Ranking nanobody variants against a DUF433 protein

The target is a DUF433 domain-containing protein from Chloroflexota.

Target sequence: MVTVESIDLITIDPDMRGGRPCIAGTGLRVIDITMATIFHDRTPGEIASDFDVSLAEVYAALAYYYQHKAQLDQDIREQVSIAQQFKQQSLGSQHASLLS

Starting nanobody sequence: QLQLVESGGGLVQPGGSLRLSCAASGFKISRFDLAWVRQPHGKGLEYIATIELVGGETWYSDSVKGRFTISRDNAKNTLYLQMNSLKPEDTAMYYCAKTDPDTDSGEVTGYKGQGTQVTVSS

A model of the two together, with the target as the first chain:
């Protein structure tokens, strides 16, 4: 009889990072881990050290990414585009909404 | 609970230097993109420097490039801004921010501190 074991390291919370998948309890998005590995050539060990998370958490994020790759690739493209526009345009009311 | 506390502002003569500090609590700065923003009196917020989560890559606005240096100390959970060759137009309230400039259109993911005033005057 096969039992399925879960790895409960990735969470979605509508109040966290716009509801994007994150490593539980950290605020690190799955796409943060993905971009570190794919675009910045970081190893899982370097990521774990740099972000102060476990290797298990890093590999869980990567596994989640590959299970949802089409959706998360689109999210990455959108986020990169928004960040470029954000830095190019005035830092007006959007930044005034930062919590303090 | 999350807090960012800026310090190190003050009154300084043109050409002078200041070093701002931002002490973080309730989260690890190693896990987020970080920024310094400033608000001149009666004006909007201006992003002046960022430091990326991965690799520590920095960005500076043209108004401060070459004069200001952003850095962080993850062990002390503290972000810094070294400000050299200060000009009167650098007069502003300075805030550090936990933010993702790629981010989330929502306000929930962005925090700034109470700020520290920098005044550059002869």
């Amino acid at each position: 009889m096969v039992t399925v074991e879960s790895i409960d390291l990735i969470t979605i919370d509508p109040d966290m990072r716009g509801g994007r998948p994150c490593i539980a309890g950290t605020g690190l998005r799955v796409i943060d881990i993905t971009m570190a590995t794919i675009f910045h050539d970081r190893t899982p060990g370097e990521i774990a050290s740099d972000f102060d998370v476990s290797l298990a958490e890093v590999y869980a994020a990567l596994a989640y990414y590959y299970q949802h790759k089409a959706q998360l690739d689109q999210d990455i493209r959108e986020q990169v585009s928004i960040a470029q526009q954000f830095k190019q345009q005035s830092l007006g009311s959007q930044h005034a909404s930062l919590l303090s | 609970q999350l807090q960012l506390v800026e310090s190190g502002g003050g009154l300084v003569q043109p050409g002078g230097s200041l070093r701002l500090s931002c002490a973080a609590s309730g989260f690890k700065i190693s896990r987020f993109d970080l920024a310094w923003v400033r608000q001149p009196h009666g004006k909007g917020l201006e992003y002046i420097a960022t430091i990326e989560l991965v690799g520590g890559e920095t960005w500076y606005s043209d108004s401060v490039k070459g004069r200001f240096t952003i850095s962080r100390d993850n062990a002390k959970n503290t972000l810094y801004l070294q400000m050299n060759s200060l000009k009167p137009e650098d007069t502003a309230m300075y805030y550090c921010a936990k933010t993702d400039p790629d981010t989330d259109s929502g306000e929930v993911t962005g925090y700034k501190g109470q700020g520290t005033q920098v005044t550059v005057s002869s």

All structures and changes in binding described here are computed predictions, not laboratory measurements.

1. Problem: Explain what R31E/L53W does to the binding of the starting nanobody, the first reference. Solution: It is predicted to impair binding greatly. In the reference, binder R31 lies against target loop residues T26 and L28 and hydrogen bonds to the backbone of target F51 and D52, while binder L53 rests on target D32 and F51. The variant cannot be placed reliably on the target. A glutamate near target D52 may be repelled, or the tryptophan may be too bulky, but this trial cannot separate the two.

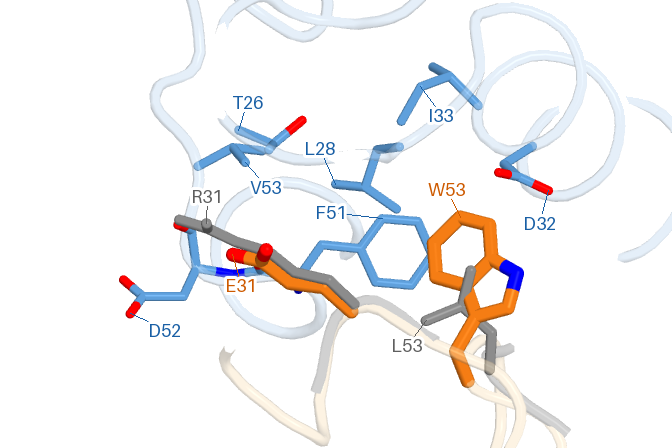
R31E/L53W overlaid on the reference pose near target T26, L28, D32, F51 and D52, with old side chains gray, new ones orange and target residues blue. Throughout, dashed lines are the polar contacts of just the one model drawn; the description keeps to bonds found in a majority of the models.

2. Problem: The D100K variant and the reference bind the target about equally. True or false? Solution: False; the variant is predicted to bind far worse. Binder D100 forms salt bridges with target R17 and R29, and with lysine there, no dependable model of the complex emerges. The charge reversal probably turns attraction to these arginines into repulsion.

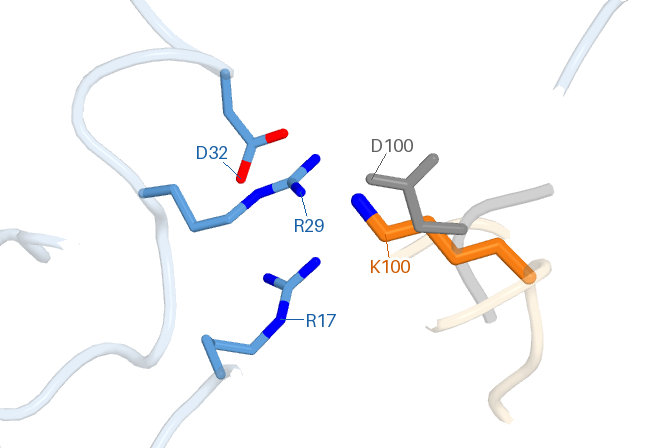
D100K beside target R17, R29 and D32.

3. Problem: Is F32H likely to be harmful to binding? Solution: Yes, it is predicted to be very harmful. Binder F32 sits against target G27, a loop residue with no side chain to cover its backbone. The variant has no well-defined binding position. Histidine is smaller and more polar than phenylalanine, so it may be a poorer cover for this surface.

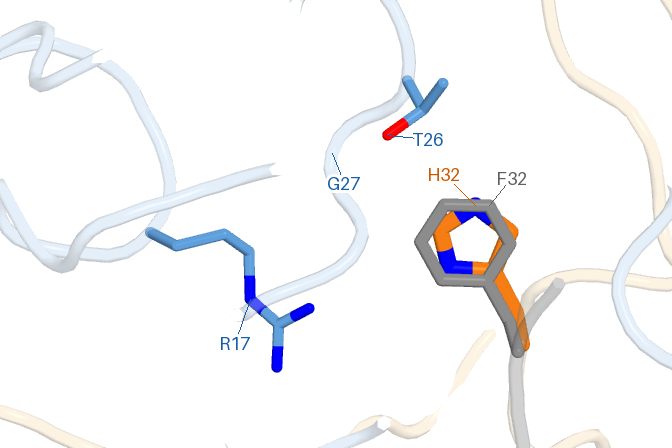
F32H beside target R17, T26 and G27.

4. Problem: Explain what R31H does to binding. Solution: It greatly enhances predicted binding, and this variant becomes the reference. Binder H31 keeps the arginine's contacts with target T26 and L28 and its hydrogen bond to the F51 backbone. It gives up the bond to target D52, but adds packing against target F51 and a backbone hydrogen bond to target R17. The binder shifts, so that its K28 bonds to the target D52 backbone, its F32 meets target R17 and its P101 meets target Q79. A compact ring seems to seat the nanobody better than the long arginine does.

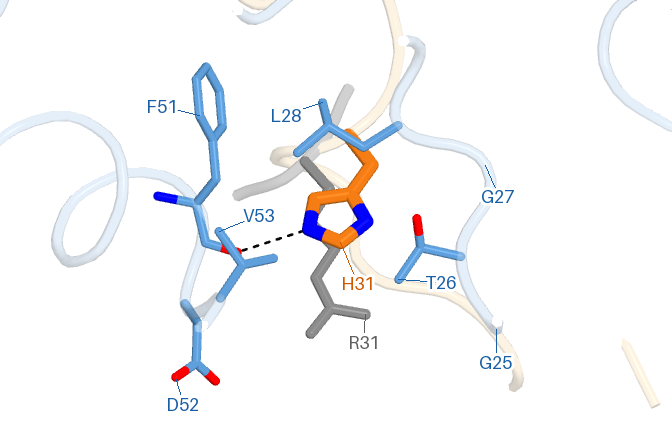
R31H among target T26, G27, L28, F51 and D52.

5. Problem: The V54L variant and the reference bind about equally. True or false? Solution: False; the variant's predicted binding is weaker. Binder V54 touches the helical target residues A36 and H40, and leucine reaches target M35 and F51 as well. Although other contacts also appear, binder H31 loses its backbone hydrogen bond to target R17, binder D100 its salt bridge with target R29, and binder T50 its contact with target F86. The larger side chain may fit only at the expense of more useful interactions.

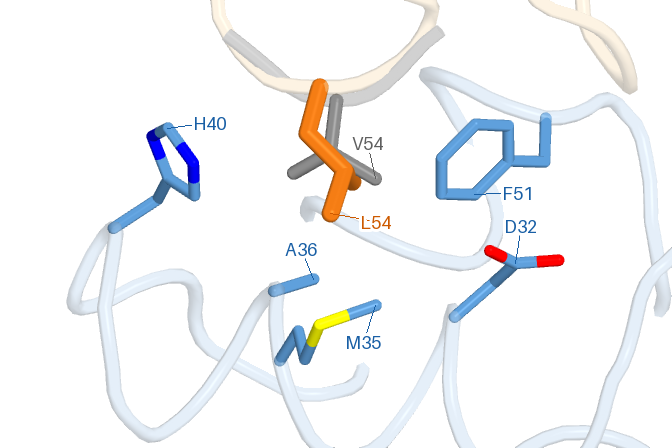
V54L beside target M35, A36, H40 and F51.

6. Problem: Is D100S likely to be harmful to binding? Solution: Yes, it is expected to weaken binding. The salt bridges from binder D100 to target R17 and R29 disappear, and serine finds no lasting partner. The binder shifts and its D104 pairs with target R17, apparently without making up the loss. Removing the charge costs less than reversing it did in the starting design, which fits a site that prefers an acidic residue.

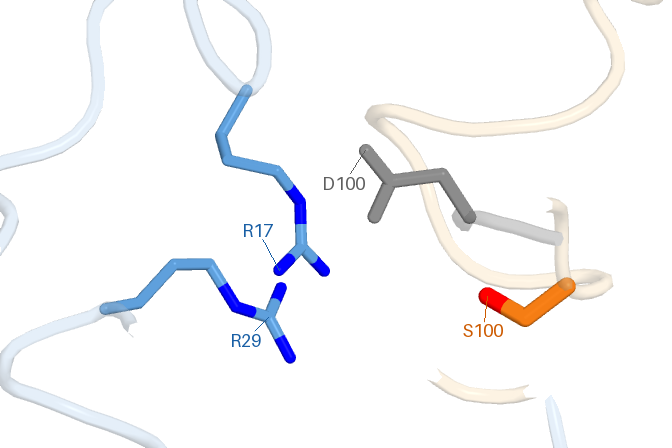
D100S beside target R17 and R29.

7. Problem: Explain what L53E does to binding. Solution: It severely impairs predicted binding. Binder L53 lies against target D32 and F51, whereas the glutamate variant yields no trustworthy pose. A likely reason is that glutamate brings a negative charge next to the target's aspartate while taking a hydrophobic partner away from its phenylalanine.

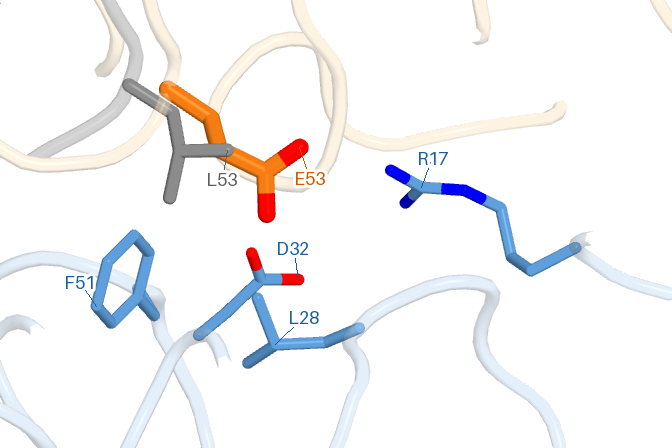
L53E among target R17, L28, D32 and F51.

8. Problem: The K28Y/E52Q variant and the reference bind about equally. True or false? Solution: False; the variant is computed to bind much more weakly. Binder K28 holds target D52 through a salt bridge and a hydrogen bond to its backbone, and binder E52 pairs with target K87. Each mutation removes one of these binder charges, and the variant's placement is too uncertain to read contacts from. The loss of either salt bridge, or both, could be responsible.

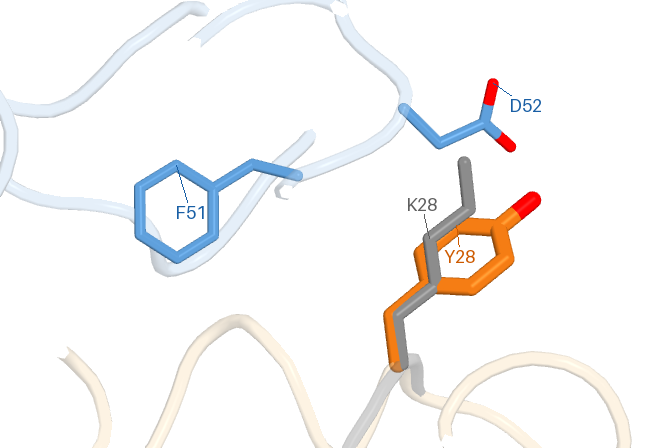
K28Y overlaid on the reference pose beside target F51 and D52.

9. Problem: Is Y111M likely to be harmful to binding? Solution: Yes, predicted binding falls. Binder Y111 only grazes L99 and S100 at the end of the target chain, and methionine makes no persistent contact. The pose shifts, separating binder D100 from target R29 and binder P101 from target Q79. The tyrosine's own faint contacts do not explain the result; it may help hold the neighbouring binder loop in position.

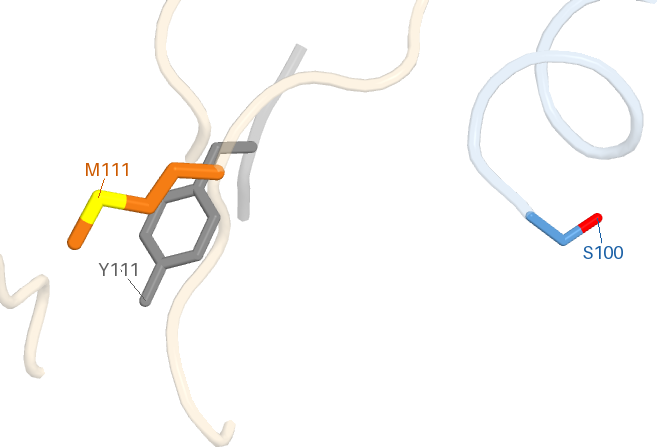
Y111M beside target S100.

10. Problem: Explain what G55E does to binding. Solution: It is predicted to impair binding greatly. Binder G55 just brushes target H40, while glutamate lies against that histidine and forms a salt bridge with target R42. These local contacts look favorable and do not account for the drop. Elsewhere, binder D100 loses its salt bridge with target R29. Glycine may permit a loop shape that glutamate disturbs.

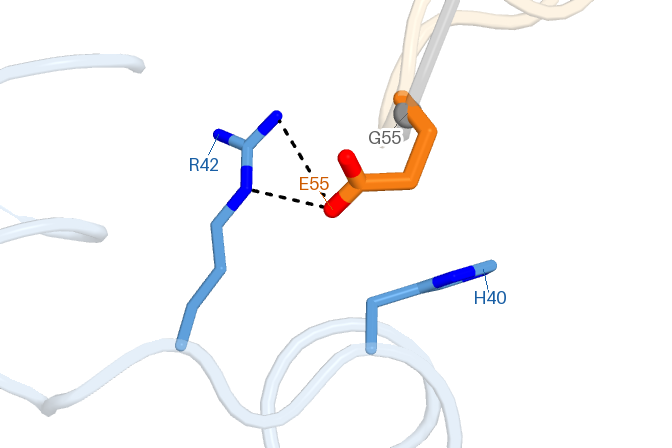
G55E beside target H40 and R42.

11. Problem: The P101V/V108I variant and the reference bind about equally. True or false? Solution: False; the variant is predicted to bind better, and both mutations pass into the reference. Binder V101 meets the same helical target residues as the proline, Q79 and I82, and binder I108 stays on target F86. Among the changes elsewhere, binder D100 gains a salt bridge with target R20, while binder T103 loses its hydrogen bond to that arginine. Replacing a rigid proline may let the loop adjust, though this trial alone cannot credit either mutation.

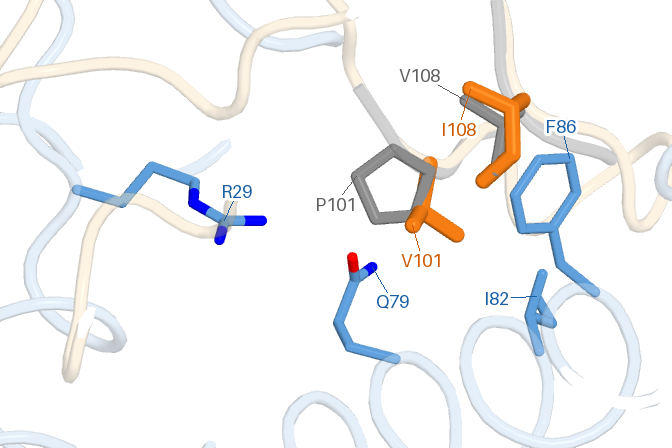
P101V/V108I beside target R29, Q79, I82 and F86.

12. Problem: Is I108V likely to be harmful to binding? Solution: No, it is predicted to be about neutral, and the reference keeps I108. Either side chain rests on target F86, so isoleucine's extra carbon seems to matter little. Because this variant retains P101V while undoing V108I, it points to P101V as the main source of the previous gain.

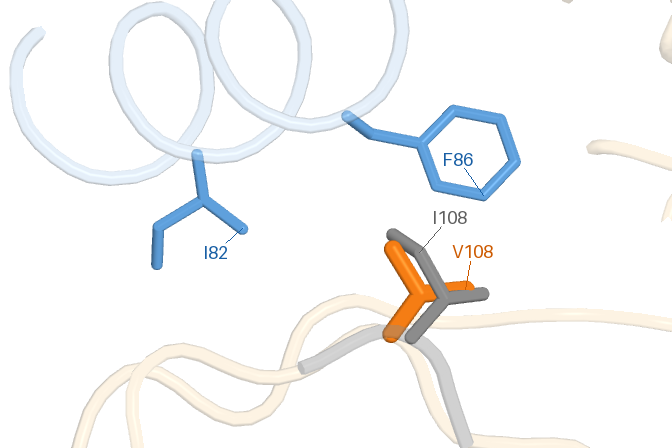
I108V beside target I82 and F86.

13. Problem: Explain what F32W does to binding. Solution: It enhances predicted binding and is carried into the reference. Binder W32 keeps the phenylalanine's contacts with target R17 and G27 and extends to target M16. The contacts with the target's tail also rearrange: binder V37 and A97 trade target L98 for L99, which binder Y47 now touches too. Together with F32H, this suggests that these target loops favor a broad, largely nonpolar ring.

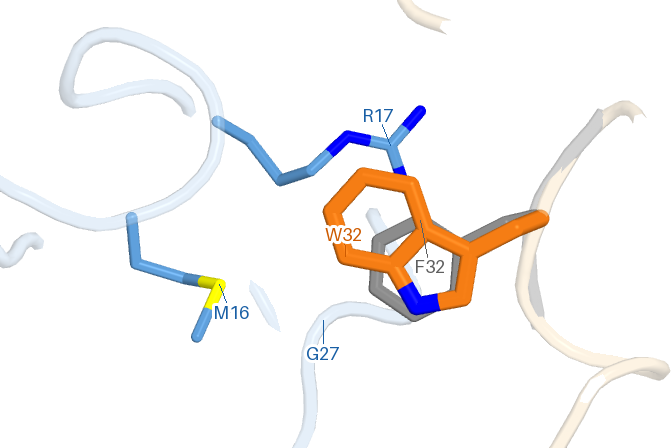
F32W beside target M16, R17 and G27.

14. Problem: The W32E/G110A variant and the reference bind about equally. True or false? Solution: False; its modelled binding is far weaker. Binder E32 forms a salt bridge with target R17 but loses the tryptophan's packing across target M16, R17 and G27. Binder A110 makes backbone hydrogen bonds with target S97 and L99, where glycine bonds to target S100, and binder V37 and Y47 lose touch with target L99. Both the missing ring and the altered pairing with the tail may contribute.

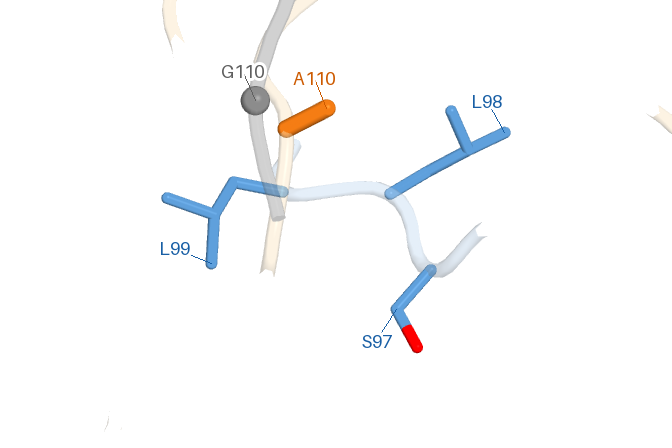
G110A beside target S97, L98 and L99.

15. Problem: Is K28Y/L53N likely to be harmful to binding? Solution: No, predicted binding stays about the same, and neither mutation is kept. Binder Y28 leans on target D52, replacing the lysine's salt bridge and hydrogen bond. Binder N53 hydrogen bonds to target D32, replacing the leucine's packing against target D32 and F51. This suggests that charge is the main trouble with L53E, and E52Q the costlier part of K28Y/E52Q. Both inferences are tentative, since the reference has changed and the two mutations here could offset each other.

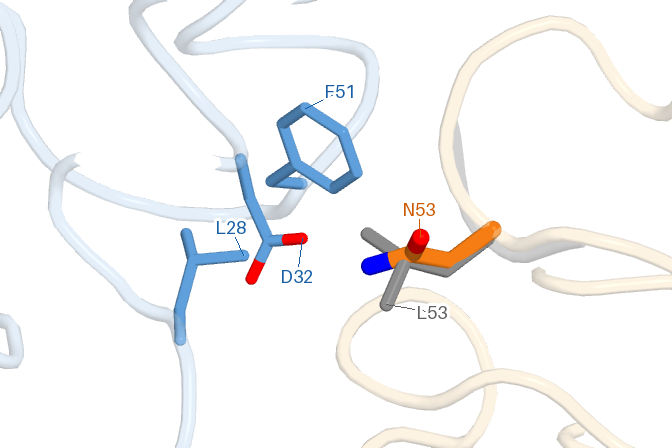
L53N beside target L28, D32 and F51.

16. Problem: Explain what H31D/D102N does to binding. Solution: It is expected to impair binding greatly. Binder H31 nestles among target T26, L28 and F51, with hydrogen bonds to target R17 and F51, while binder D102 has only a glancing contact with target I82. No reliable complex is predicted for the variant. Swapping the well-packed ring for a small acid is the likelier cause, but the mutations are not tested apart.

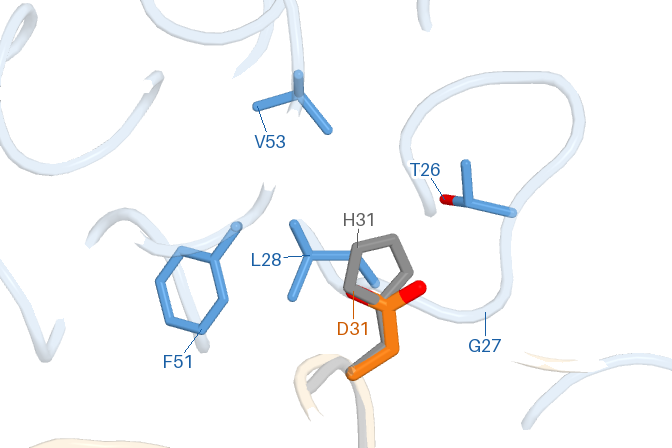
H31D overlaid on the reference pose near target T26, G27, L28 and F51.

17. Problem: The W32D variant and the reference bind about equally. True or false? Solution: False; the variant is predicted to bind far worse. Binder D32 touches target R17 and forms a salt bridge with it, but no longer covers target M16 or G27. Binder D33 gains a salt bridge with target R29, yet also comes close to the like charge of target D32. As in the variant carrying W32E, pairing with the arginine appears to be a poor substitute for a wide aromatic surface.

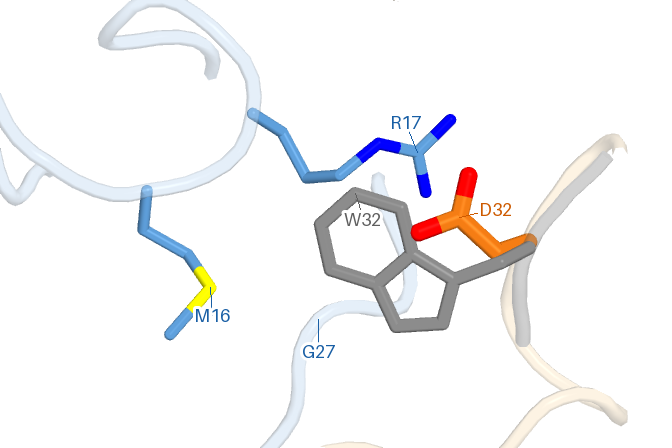
W32D beside target M16, R17 and G27.

The best design overall is the reference from trial 13, carrying R31H/F32W/P101V/V108I. Its interface is modelled with confidence, and it is predicted to bind far better than the starting nanobody.

Final sequence: QLQLVESGGGLVQPGGSLRLSCAASGFKISHWDLAWVRQPHGKGLEYIATIELVGGETWYSDSVKGRFTISRDNAKNTLYLQMNSLKPEDTAMYYCAKTDVDTDSGEITGYKGQGTQVTVSS

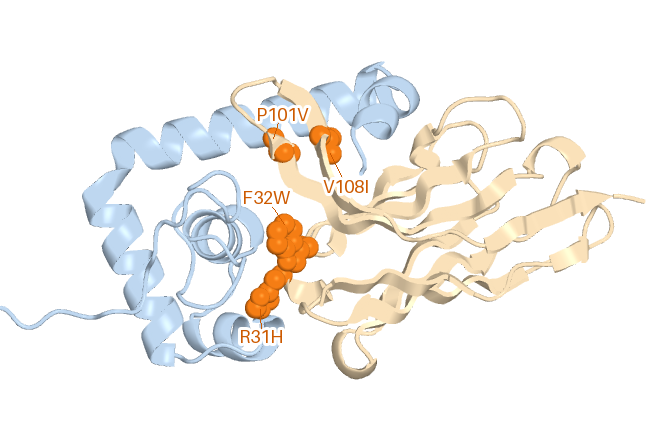
The whole final complex, with the target pale blue, the binder pale orange and the side chains of R31H/F32W/P101V/V108I as orange spheres.

Against this target, the predictions favor rings at binder positions 31 and 32: histidine among target T26, L28 and F51, and tryptophan across target M16, R17 and G27. They favor aspartate at binder position 100, facing target R17, R20 and R29, and valine over proline at 101, against target Q79 and I82. Valine and isoleucine serve about equally at binder position 108, on target F86. The preferred design also keeps binder V54, G55 and Y111 and, on less direct evidence, binder E52 for target K87 and binder G110 for the target's tail. Binder K28 and L53 can give way together to tyrosine and asparagine.

The predictions disfavor acidic residues at binder positions 32, 53 and 55, and probably at 31, as well as histidine at 32, leucine at 54, methionine at 111, and serine or lysine at 100. They also favor judging a mutation across the whole interface, since several variants gain a local contact, lose others elsewhere and have weaker predicted binding.